Side-chain swaps in a nanobody against UPF0235 protein OMAG_001070

The target was UPF0235 protein OMAG_001070 from Candidatus Omnitrophota.

Target sequence: MRIEIKVIPKSSRVLVSEENGILKVYVRDAPDKGKANKSVIELIAEKYNVSKNKVKIIRGETSRNKILEIEL

Starting nanobody, numbered sequentially along the chain: QVQLQESGGGLVQAGGSLRLSCAASGRTRSIQIMGWFRQAPGKEREFVAAISWFFGSTKYVDSVKGRFTISRDNSKNTVYLEMNSLKPEDTAVYYCGAEEFHTPDWDRPEKYDYWGQGTQVTVSS

Backbone model:
């Protein structure tokens, strides 16, 4: 299955929130691609109760707007 | 595959209430959004309401806000549309749709991957 998300970096909150139909993923990391993306994958895997290797960024690797694929 | 089956339609007087159900079966774990649409004769399919399967957020078309409530029961893979204060202009075939891709475009019927057969709602004056 696929989800479209917006990453909110440098946040004091760490969560996944659905706001006006948009999935927002709040992470503490700066917009350093490696750190923020790793945190996003971990948080989404936890939210959907799957292993991290089941979550992949398939579009927008370097963008705040991403499409993830989640293998259930 | 996901299969959708609507029920609960019928004939009701203006001011009355109906509760529609949409039971999903098959590979239901992939469902992200479920929505209700309606189509009156000679008109295009119109968005009514949608619910996020995982997060429970809802959207409604303005003409039904305060009268209709969408809800879900994940244990039964079922979405409900509770329709109150019904008006003759609510008369339509009501369709349940399911989307496997979570995007902000919940009100666009072309985004939905699966559809039920529809259930008739008729509101008499």
């Amino acid at each position: 299955m696929r989800i479209e998300i917006k990453v909110i970096p440098k946040s004091s909150r760490v969560l996944v929130s659905e706001e006006n139909g948009i999935l927002k993923v709040y992470v503490r990391d700066a917009p350093d691609k490696g750190k923020a993306n790793k945190s996003v994958i971990e948080l989404i895997a936890e939210k959907y109760n799957v292993s991290k290797n089941k979550v992949k960024i398939i579009r927008g690797e370097t963008s705040r707007n991403k499409i993830l694929e989640i293998e259930l | 595959q996901v299969q959708l089956q609507e029920s609960g339609g019928g004939l009701v007087q203006a001011g009355g209430s109906l509760r529609l159900s949409c039971a999903a079966s098959g590979r239901t774990r992939s469902i992200q959004i479920m929505g209700w649409f309606r189509q009156a004769p000679g008109k295009e399919r119109e968005f009514v309401a949608a619910i996020s399967w995982f997060f429970g957020s809802t959207k409604y078309v303005d003409s039904v806000k305060g009268r209709f409530t969408i809800s879900r029961d994940n244990s039964k893979n079922t979405v409900y549309l509770e329709m109150n204060s019904l008006k003759p202009e609510d008369t339509a075939v009501y369709y349940c749709g399911a989307e496997e891709f979570h995007t902000p475009d919940w009100d666009r019927p072309e985004k939905y991957d699966y559809w039920g057969q529809g259930t008739q709602v008729t509101v008499s004056s």

All structures and outcomes below were computed, and none was measured in an experiment.

Round 1. Applied to the starting design, the CDR2 swap F55K was predicted to disfavor binding strongly. The binder's Phe55 had rested against the target's Val16, Glu18, Leu23 and Lys47, whereas the lysine variant could not be placed reliably on the target. This patch offers considerable nonpolar surface, and a flexible, charged side chain was probably a poor substitute for a ring, even with Glu18 nearby. The starting design remained the baseline.

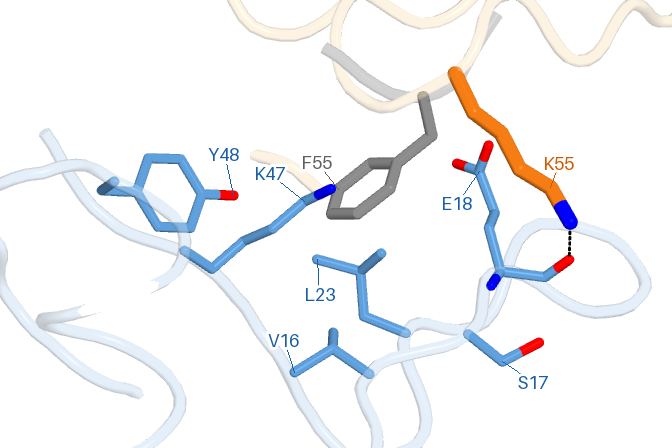
F55K is shown near target Val16, Glu18, Leu23 and Lys47, with the old side chain in gray, the new one in orange and the target's residues in blue. Each close-up shows one of several predicted models, with close polar atoms joined by dashes; the text counts only contacts that most of the models share.

Round 2. With F55H, the predicted interaction was severely undermined. Histidine kept a flat ring where phenylalanine had met target Val16 and Leu23, yet no dependable binding geometry emerged. Its smaller, more polar ring presumably covered these hydrophobic residues less well, suggesting that aromatic character alone was insufficient. The swap was discarded.

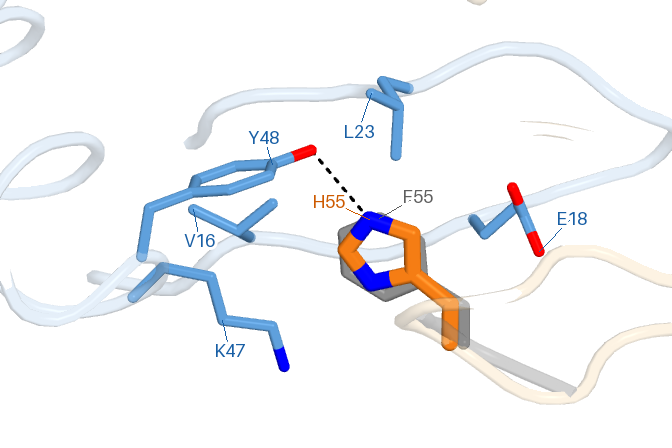
F55H is shown with target Val16, Glu18, Leu23, Lys47 and Tyr48.

Round 3. For the binder carrying P104N in CDR3, the modelled association was disfavored relative to the baseline. Pro104 had lain against the target's Ile22, and with asparagine the position of the binder became uncertain. The short amide may have given up that contact and proline's backbone restraint without supplying anything in return. Proline was retained.

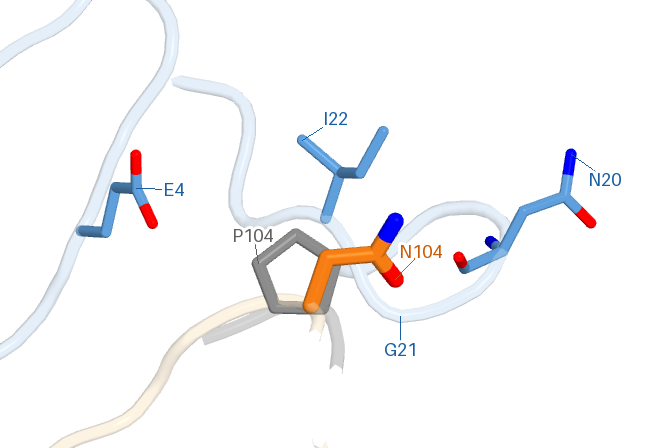
P104N is shown with target Glu4, Asn20, Gly21 and Ile22.

Round 4. The CDR2 swap S52R was predicted to disfavor binding by a wide margin. The binder's Ser52 had formed a hydrogen bond to Glu18, on a strand of the target, and the arginine variant yielded no trustworthy complex. Although arginine can pair with glutamate, it was probably too long for a place where a small hydroxyl side chain already reached its partner. The baseline was unchanged.

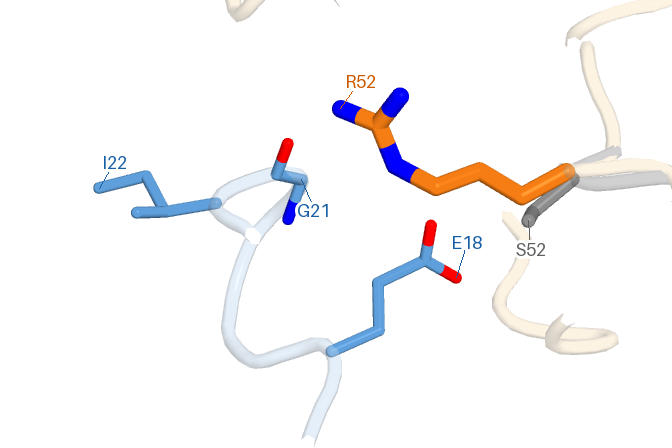
S52R is shown near target Glu18, Gly21 and Ile22, with the variant superimposed on the earlier design's pose.

Round 5. Owing to F54Y in CDR2, the computed interaction was reinforced. Like the phenylalanine before it, Tyr54 leaned on Tyr48 in a helix of the target, and the gains appeared at other binder residues. In CDR1, Arg29 gained a hydrogen bond to the backbone of Tyr48, and Gln32 also bonded to that residue. In CDR2, Ser57 added a backbone hydrogen bond to target Glu18. The extra hydroxyl may have settled the two loops into a better fit while the ring preserved the aromatic contact. This variant became the baseline.

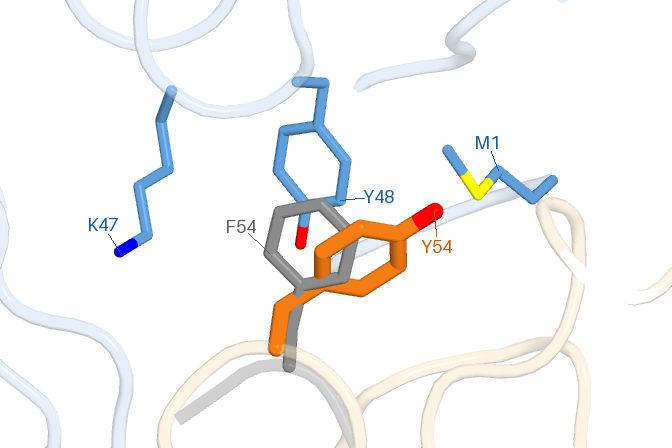
F54Y is shown with target Met1, Lys47 and Tyr48.

Round 6. For the binder carrying Y54F/T103N/R108E, the predicted association was weaker than for the baseline. The restored Phe54 touched target Lys47 and Tyr48, but the hydrogen bonds from the binder's Arg29 and Gln32 to Tyr48 disappeared. In CDR3, position 103 only grazed target Glu4 and Gly21 with either side chain, and position 108 had no lasting contact. The binder's Pro104 left Ile22, while Phe101 and His102 gained packing with target Glu4 and Glu18, respectively. Reversing round 5 was a plausible cause of the decline, although the three swaps were not separated. None was kept.

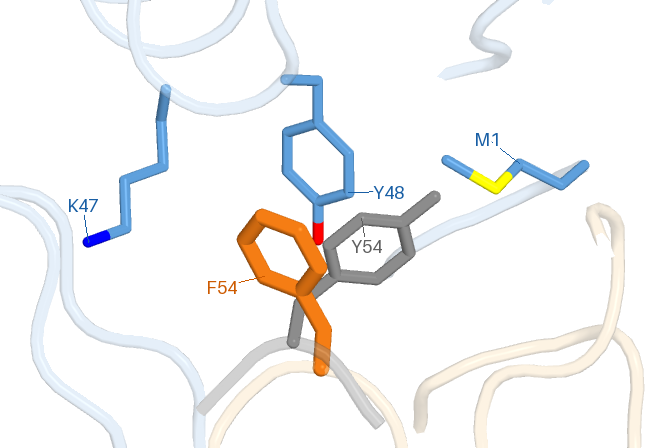
Y54F is shown with target Met1, Lys47 and Tyr48.

Round 7. Applied to the baseline, F55Y was predicted to favor binding. Tyr55 preserved the phenylalanine's contacts with target Val16, Glu18, Leu23 and Lys47, and added both packing and a hydrogen bond with Tyr48. Unlike lysine or histidine, tyrosine retained the full six-membered ring and placed a polar group at its tip, which apparently suited a hydrophobic patch bordered by a hydrogen-bonding partner. The new baseline carried F54Y/F55Y.

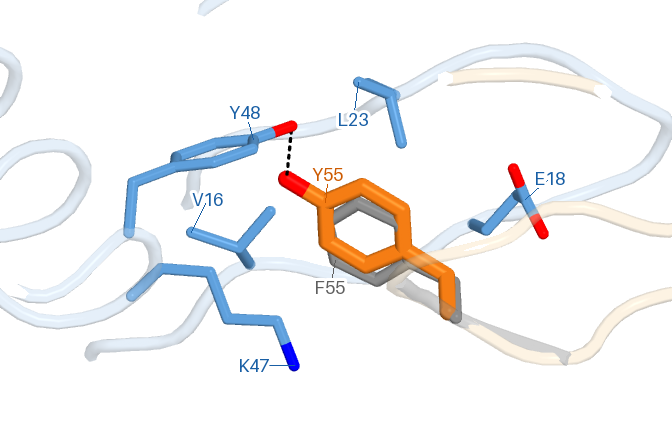
F55Y is shown with target Val16, Glu18, Leu23, Lys47 and Tyr48.

Round 8. With E99L in CDR3, the modelled interaction was undermined. Neither glutamate nor leucine made sustained contact with the target from this position. Elsewhere, the binder's Tyr54 lost a contact with Met1 and Pro104 lost Ile22, while Phe101 and His102 gained packing with target Glu4 and Glu18. These shifts suggested an indirect effect on loop shape, but did not clearly explain the result. The swap was not adopted in this round.

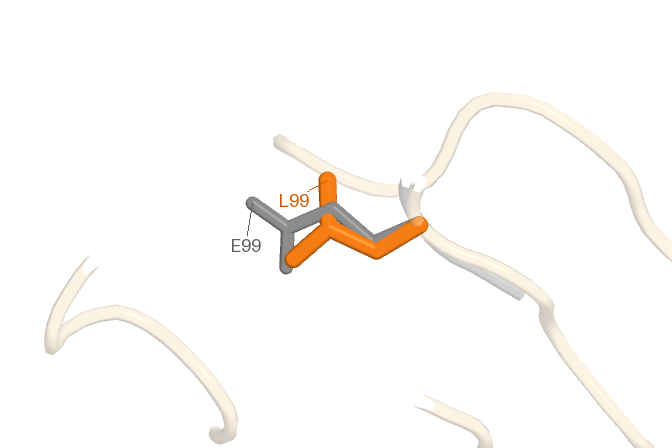
E99L is shown, with no target residue close enough to be drawn.

Round 9. For the binder carrying Y54M, the computed association was disfavored relative to the baseline. Tyr54 had by then been touching target Met1 and Tyr48 and making a backbone hydrogen bond to Lys47. Methionine lay against Lys47 and Tyr48 but kept neither that bond nor the Met1 contact. Target Tyr48 also lost its hydrogen bonds from the binder's Arg29 and Gln32 and its packing with Tyr55. Since phenylalanine had likewise lacked the two CDR1 bonds, tyrosine appeared to support this network in a way that hydrophobic bulk alone did not. Tyr54 stayed.

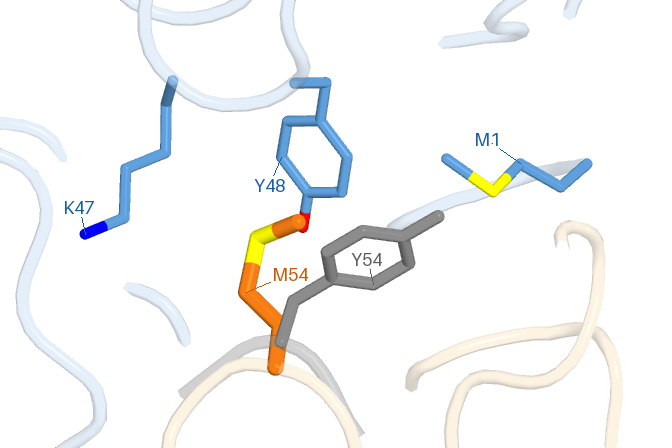
Y54M is shown with target Met1, Lys47 and Tyr48.

Round 10. Applied together in CDR3, E99L/T103N/P104Q were predicted to favor binding. Leu99 remained without a regular partner on the target. Asn103 settled against target Glu4, which threonine had only brushed, and Gln104 exchanged proline's contact with Ile22 for a hydrogen bond to the backbone of Gly21, in a target loop. Glutamine's extra methylene may have provided reach that asparagine lacked in round 3, although the neighboring residues also differed. No single swap could be credited: E99L had been unfavorable alone, T103N had appeared in an unfavorable combination, and P104Q was not tested separately. All three joined Tyr54 and Tyr55 in the baseline.

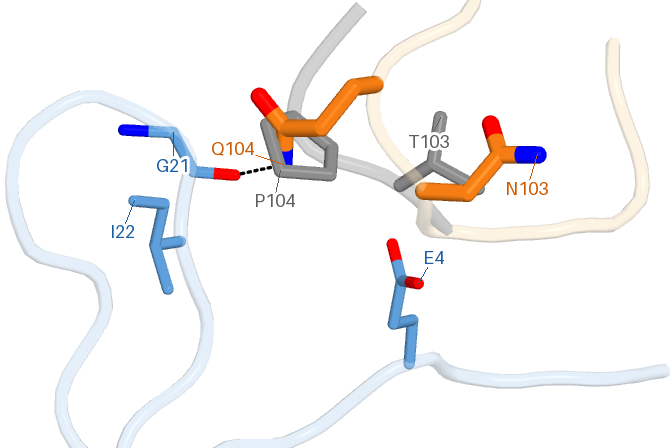
T103N/P104Q are shown with target Glu4, Gly21 and Ile22.

Round 11. As a result of Y55K, the predicted interaction was greatly weakened. Tyr55 had spanned the target from Val16 and Leu23 on the strands to Lys47 and Tyr48 on the helix, and the lysine variant again had no well-defined placement. The agreement with round 1 suggested that the intervening swaps had not relieved the need for a large ring here. The baseline was retained.

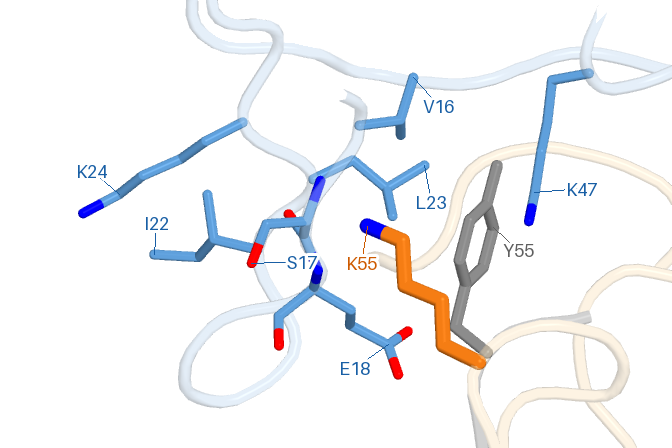
Y55K is shown near target Val16, Glu18, Leu23 and Lys47, with the variant overlaid on the earlier design's pose.

Round 12. For the binder carrying R29Y/Y55F/G56K, the modelled association fell far below that of the baseline. The complex was too uncertain for new contacts to be assigned. The swaps removed Arg29, which had bonded to the backbone of target Tyr48 and touched Leu72, and the hydroxyl of Tyr55. They also put a long side chain at binder position 56, where glycine had skimmed target Glu18. Phe55 had supported a defined complex in earlier designs, so the other two swaps or the combination probably contributed. All three were dropped.

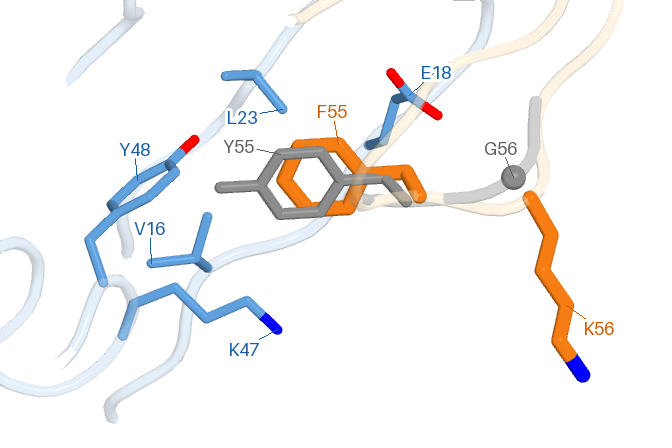
Y55F/G56K are shown near target Val16, Glu18, Leu23, Lys47 and Tyr48, with the variant superimposed on the earlier design's pose.

Round 13. The CDR1 swap Q32W was predicted to disfavor binding strongly. Gln32 had touched target Met1 and formed a hydrogen bond to Tyr48. Tryptophan contacted Met1, Ile3 and Tyr48 and bonded to the backbone of Arg2, but gave up the bond to Tyr48. Meanwhile, the binder's Tyr54 parted from Tyr48, and Tyr55 from Val16. The bulky indole seemed to make its own contacts at the expense of the CDR2 tyrosines, and glutamine was kept.

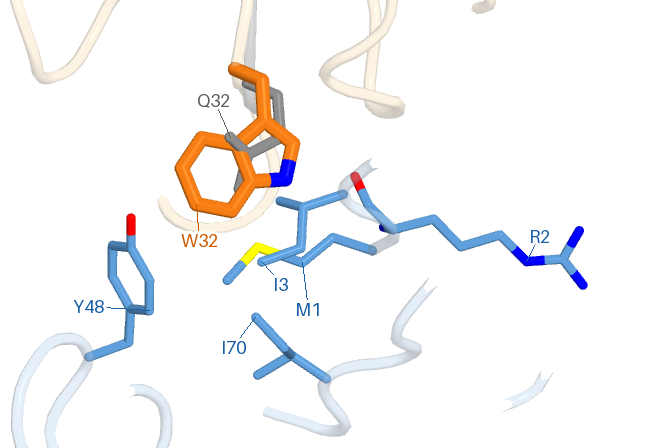
Q32W is shown with target Met1, Arg2, Ile3 and Tyr48.

Round 14. With Y55N, the computed interaction was heavily undermined, and no credible arrangement of the two proteins was obtained. Asparagine can form hydrogen bonds, but was probably too short and polar to cover target Val16 and Leu23 while reaching Tyr48, as the tyrosine had done. The baseline did not change.

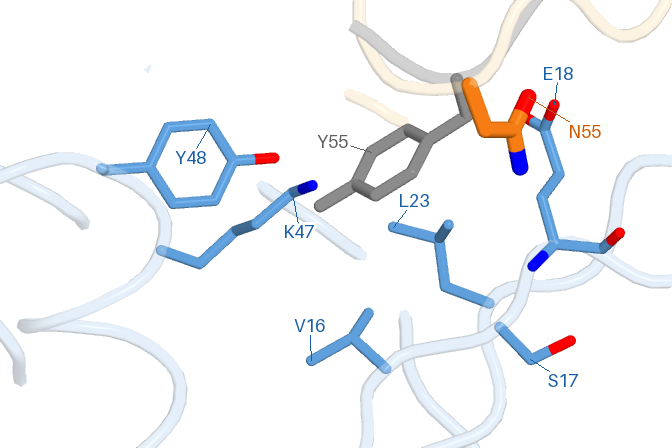
Y55N is shown near target Val16, Glu18, Leu23, Lys47 and Tyr48, with the variant overlaid on the earlier design's pose.

Round 15. For the binder carrying S52M, the predicted association was much weaker than for the baseline. Methionine made only glancing contact with target Glu18, in place of serine's hydrogen bond. The binder's Arg29 and Gln32 lost their bonds to Tyr48, and Tyr55 lost Val16. New hydrogen bonds from the binder's Lys59 to target Asn20 and from His102 to the backbone of Gly21 did not compensate. As with arginine, the larger side chain probably did not fit, and here it appeared to shift the binder across the surface. Ser52 was retained.

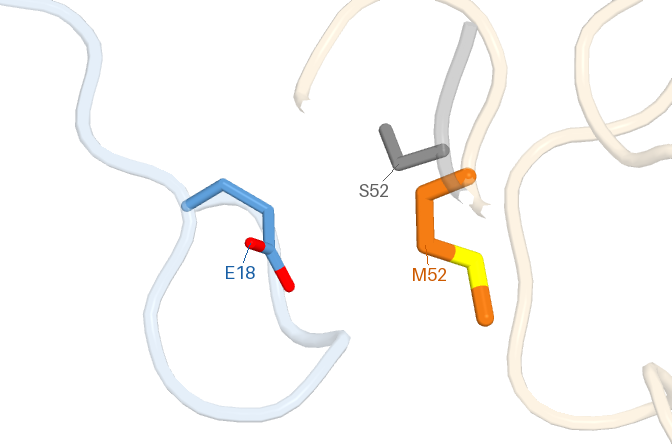
S52M is shown with target Glu18.

Round 16. Applied to the baseline, S52P/Y55L/S57G were predicted to disfavor binding sharply, and the variant could not be positioned with any certainty. The binder's Ser52 and Ser57 had both formed hydrogen bonds to target Glu18, and neither proline nor glycine offers a side-chain donor. Leucine kept position 55 hydrophobic but lacked the ring and hydroxyl. The simultaneous loss of these CDR2 features was a likely cause, though their shares were unknown. The swaps were discarded.

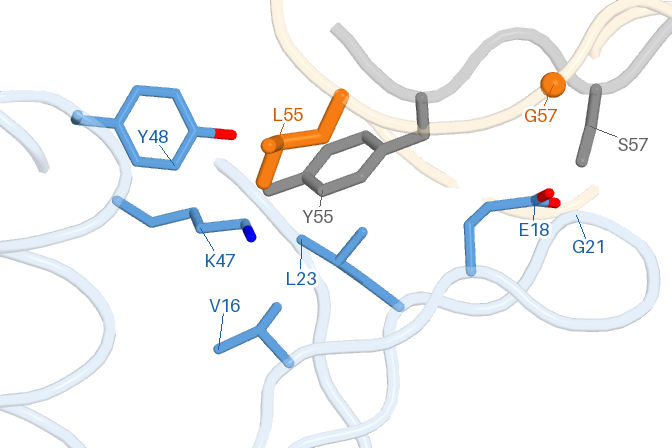
Y55L/S57G are shown with target Val16, Glu18, Leu23, Lys47 and Tyr48.

Round 17. Owing to S30D/Q32Y/S52R, the modelled interaction was severely undermined, again without a reliable complex. The binder's Ser30 had only lightly touched target Met1 and Leu72, whereas Gln32 and Ser52 had bonded to Tyr48 and Glu18. S52R had been very unfavorable alone in round 4 and might have sufficed here, so little could be concluded about the two CDR1 swaps. The baseline stood.

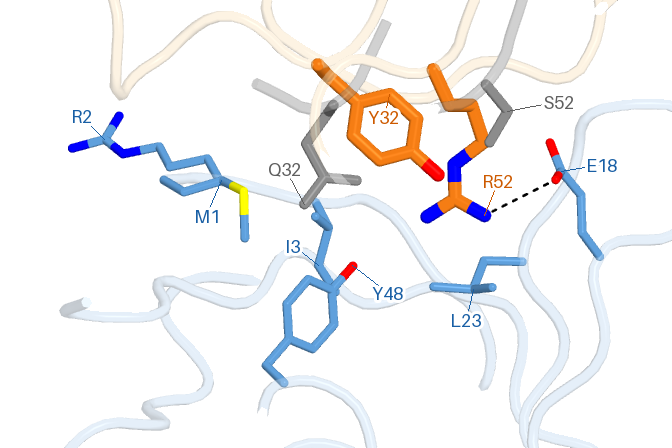
Q32Y/S52R are shown with target Met1, Arg2, Ile3, Glu18, Leu23 and Tyr48.

The best design overall came from round 10 and carried F54Y/F55Y/E99L/T103N/P104Q. Its interface was modelled with confidence, and its predicted binding was far better than that of the starting design.

Final sequence: QVQLQESGGGLVQAGGSLRLSCAASGRTRSIQIMGWFRQAPGKEREFVAAISWYYGSTKYVDSVKGRFTISRDNSKNTVYLEMNSLKPEDTAVYYCGALEFHNQDWDRPEKYDYWGQGTQVTVSS

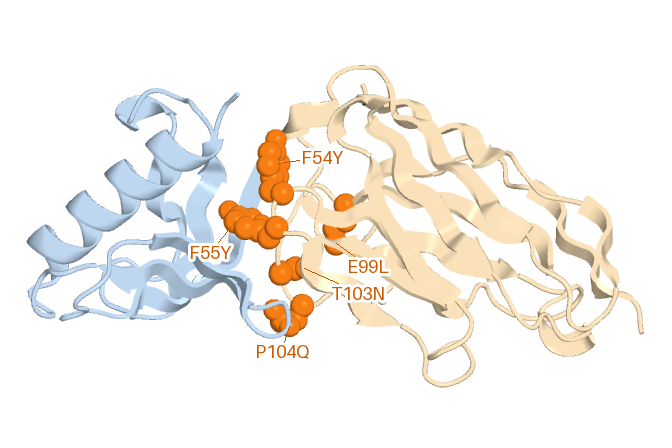
The whole final complex is shown with the target in pale blue, the binder in pale orange and the side chains that differ from the start as orange spheres.

The predictions favored a binder that engaged both the target's strands and its helix at Tyr48. Tyrosine was preferred at binder position 55, where it covered Val16 and Leu23 and bonded to Tyr48, and at position 54, where it accompanied hydrogen bonds from the binder's Arg29 and Gln32 to that same residue. Target Glu18 was held by small hydrogen-bonding side chains, Ser52 and Ser57, together with His102.

In CDR3, Glu100 and His102 paired backbone to backbone with the target's first strand at Arg2 and Glu4, Phe101 lay against Ile3 and Ile67, and Trp106 touched Gly21. These four binder residues were never varied, so their roles rested on the structures alone. Asn103 against target Glu4 and Gln104 bonded to Gly21 were favored as a set with Leu99.

The predictions argued against lysine, histidine or asparagine at binder position 55, phenylalanine or methionine at 54, long side chains at 52, tryptophan at 32, and E99L or P104N alone. New contacts were not favored when they came at the cost of the network around target Tyr48 and Glu18.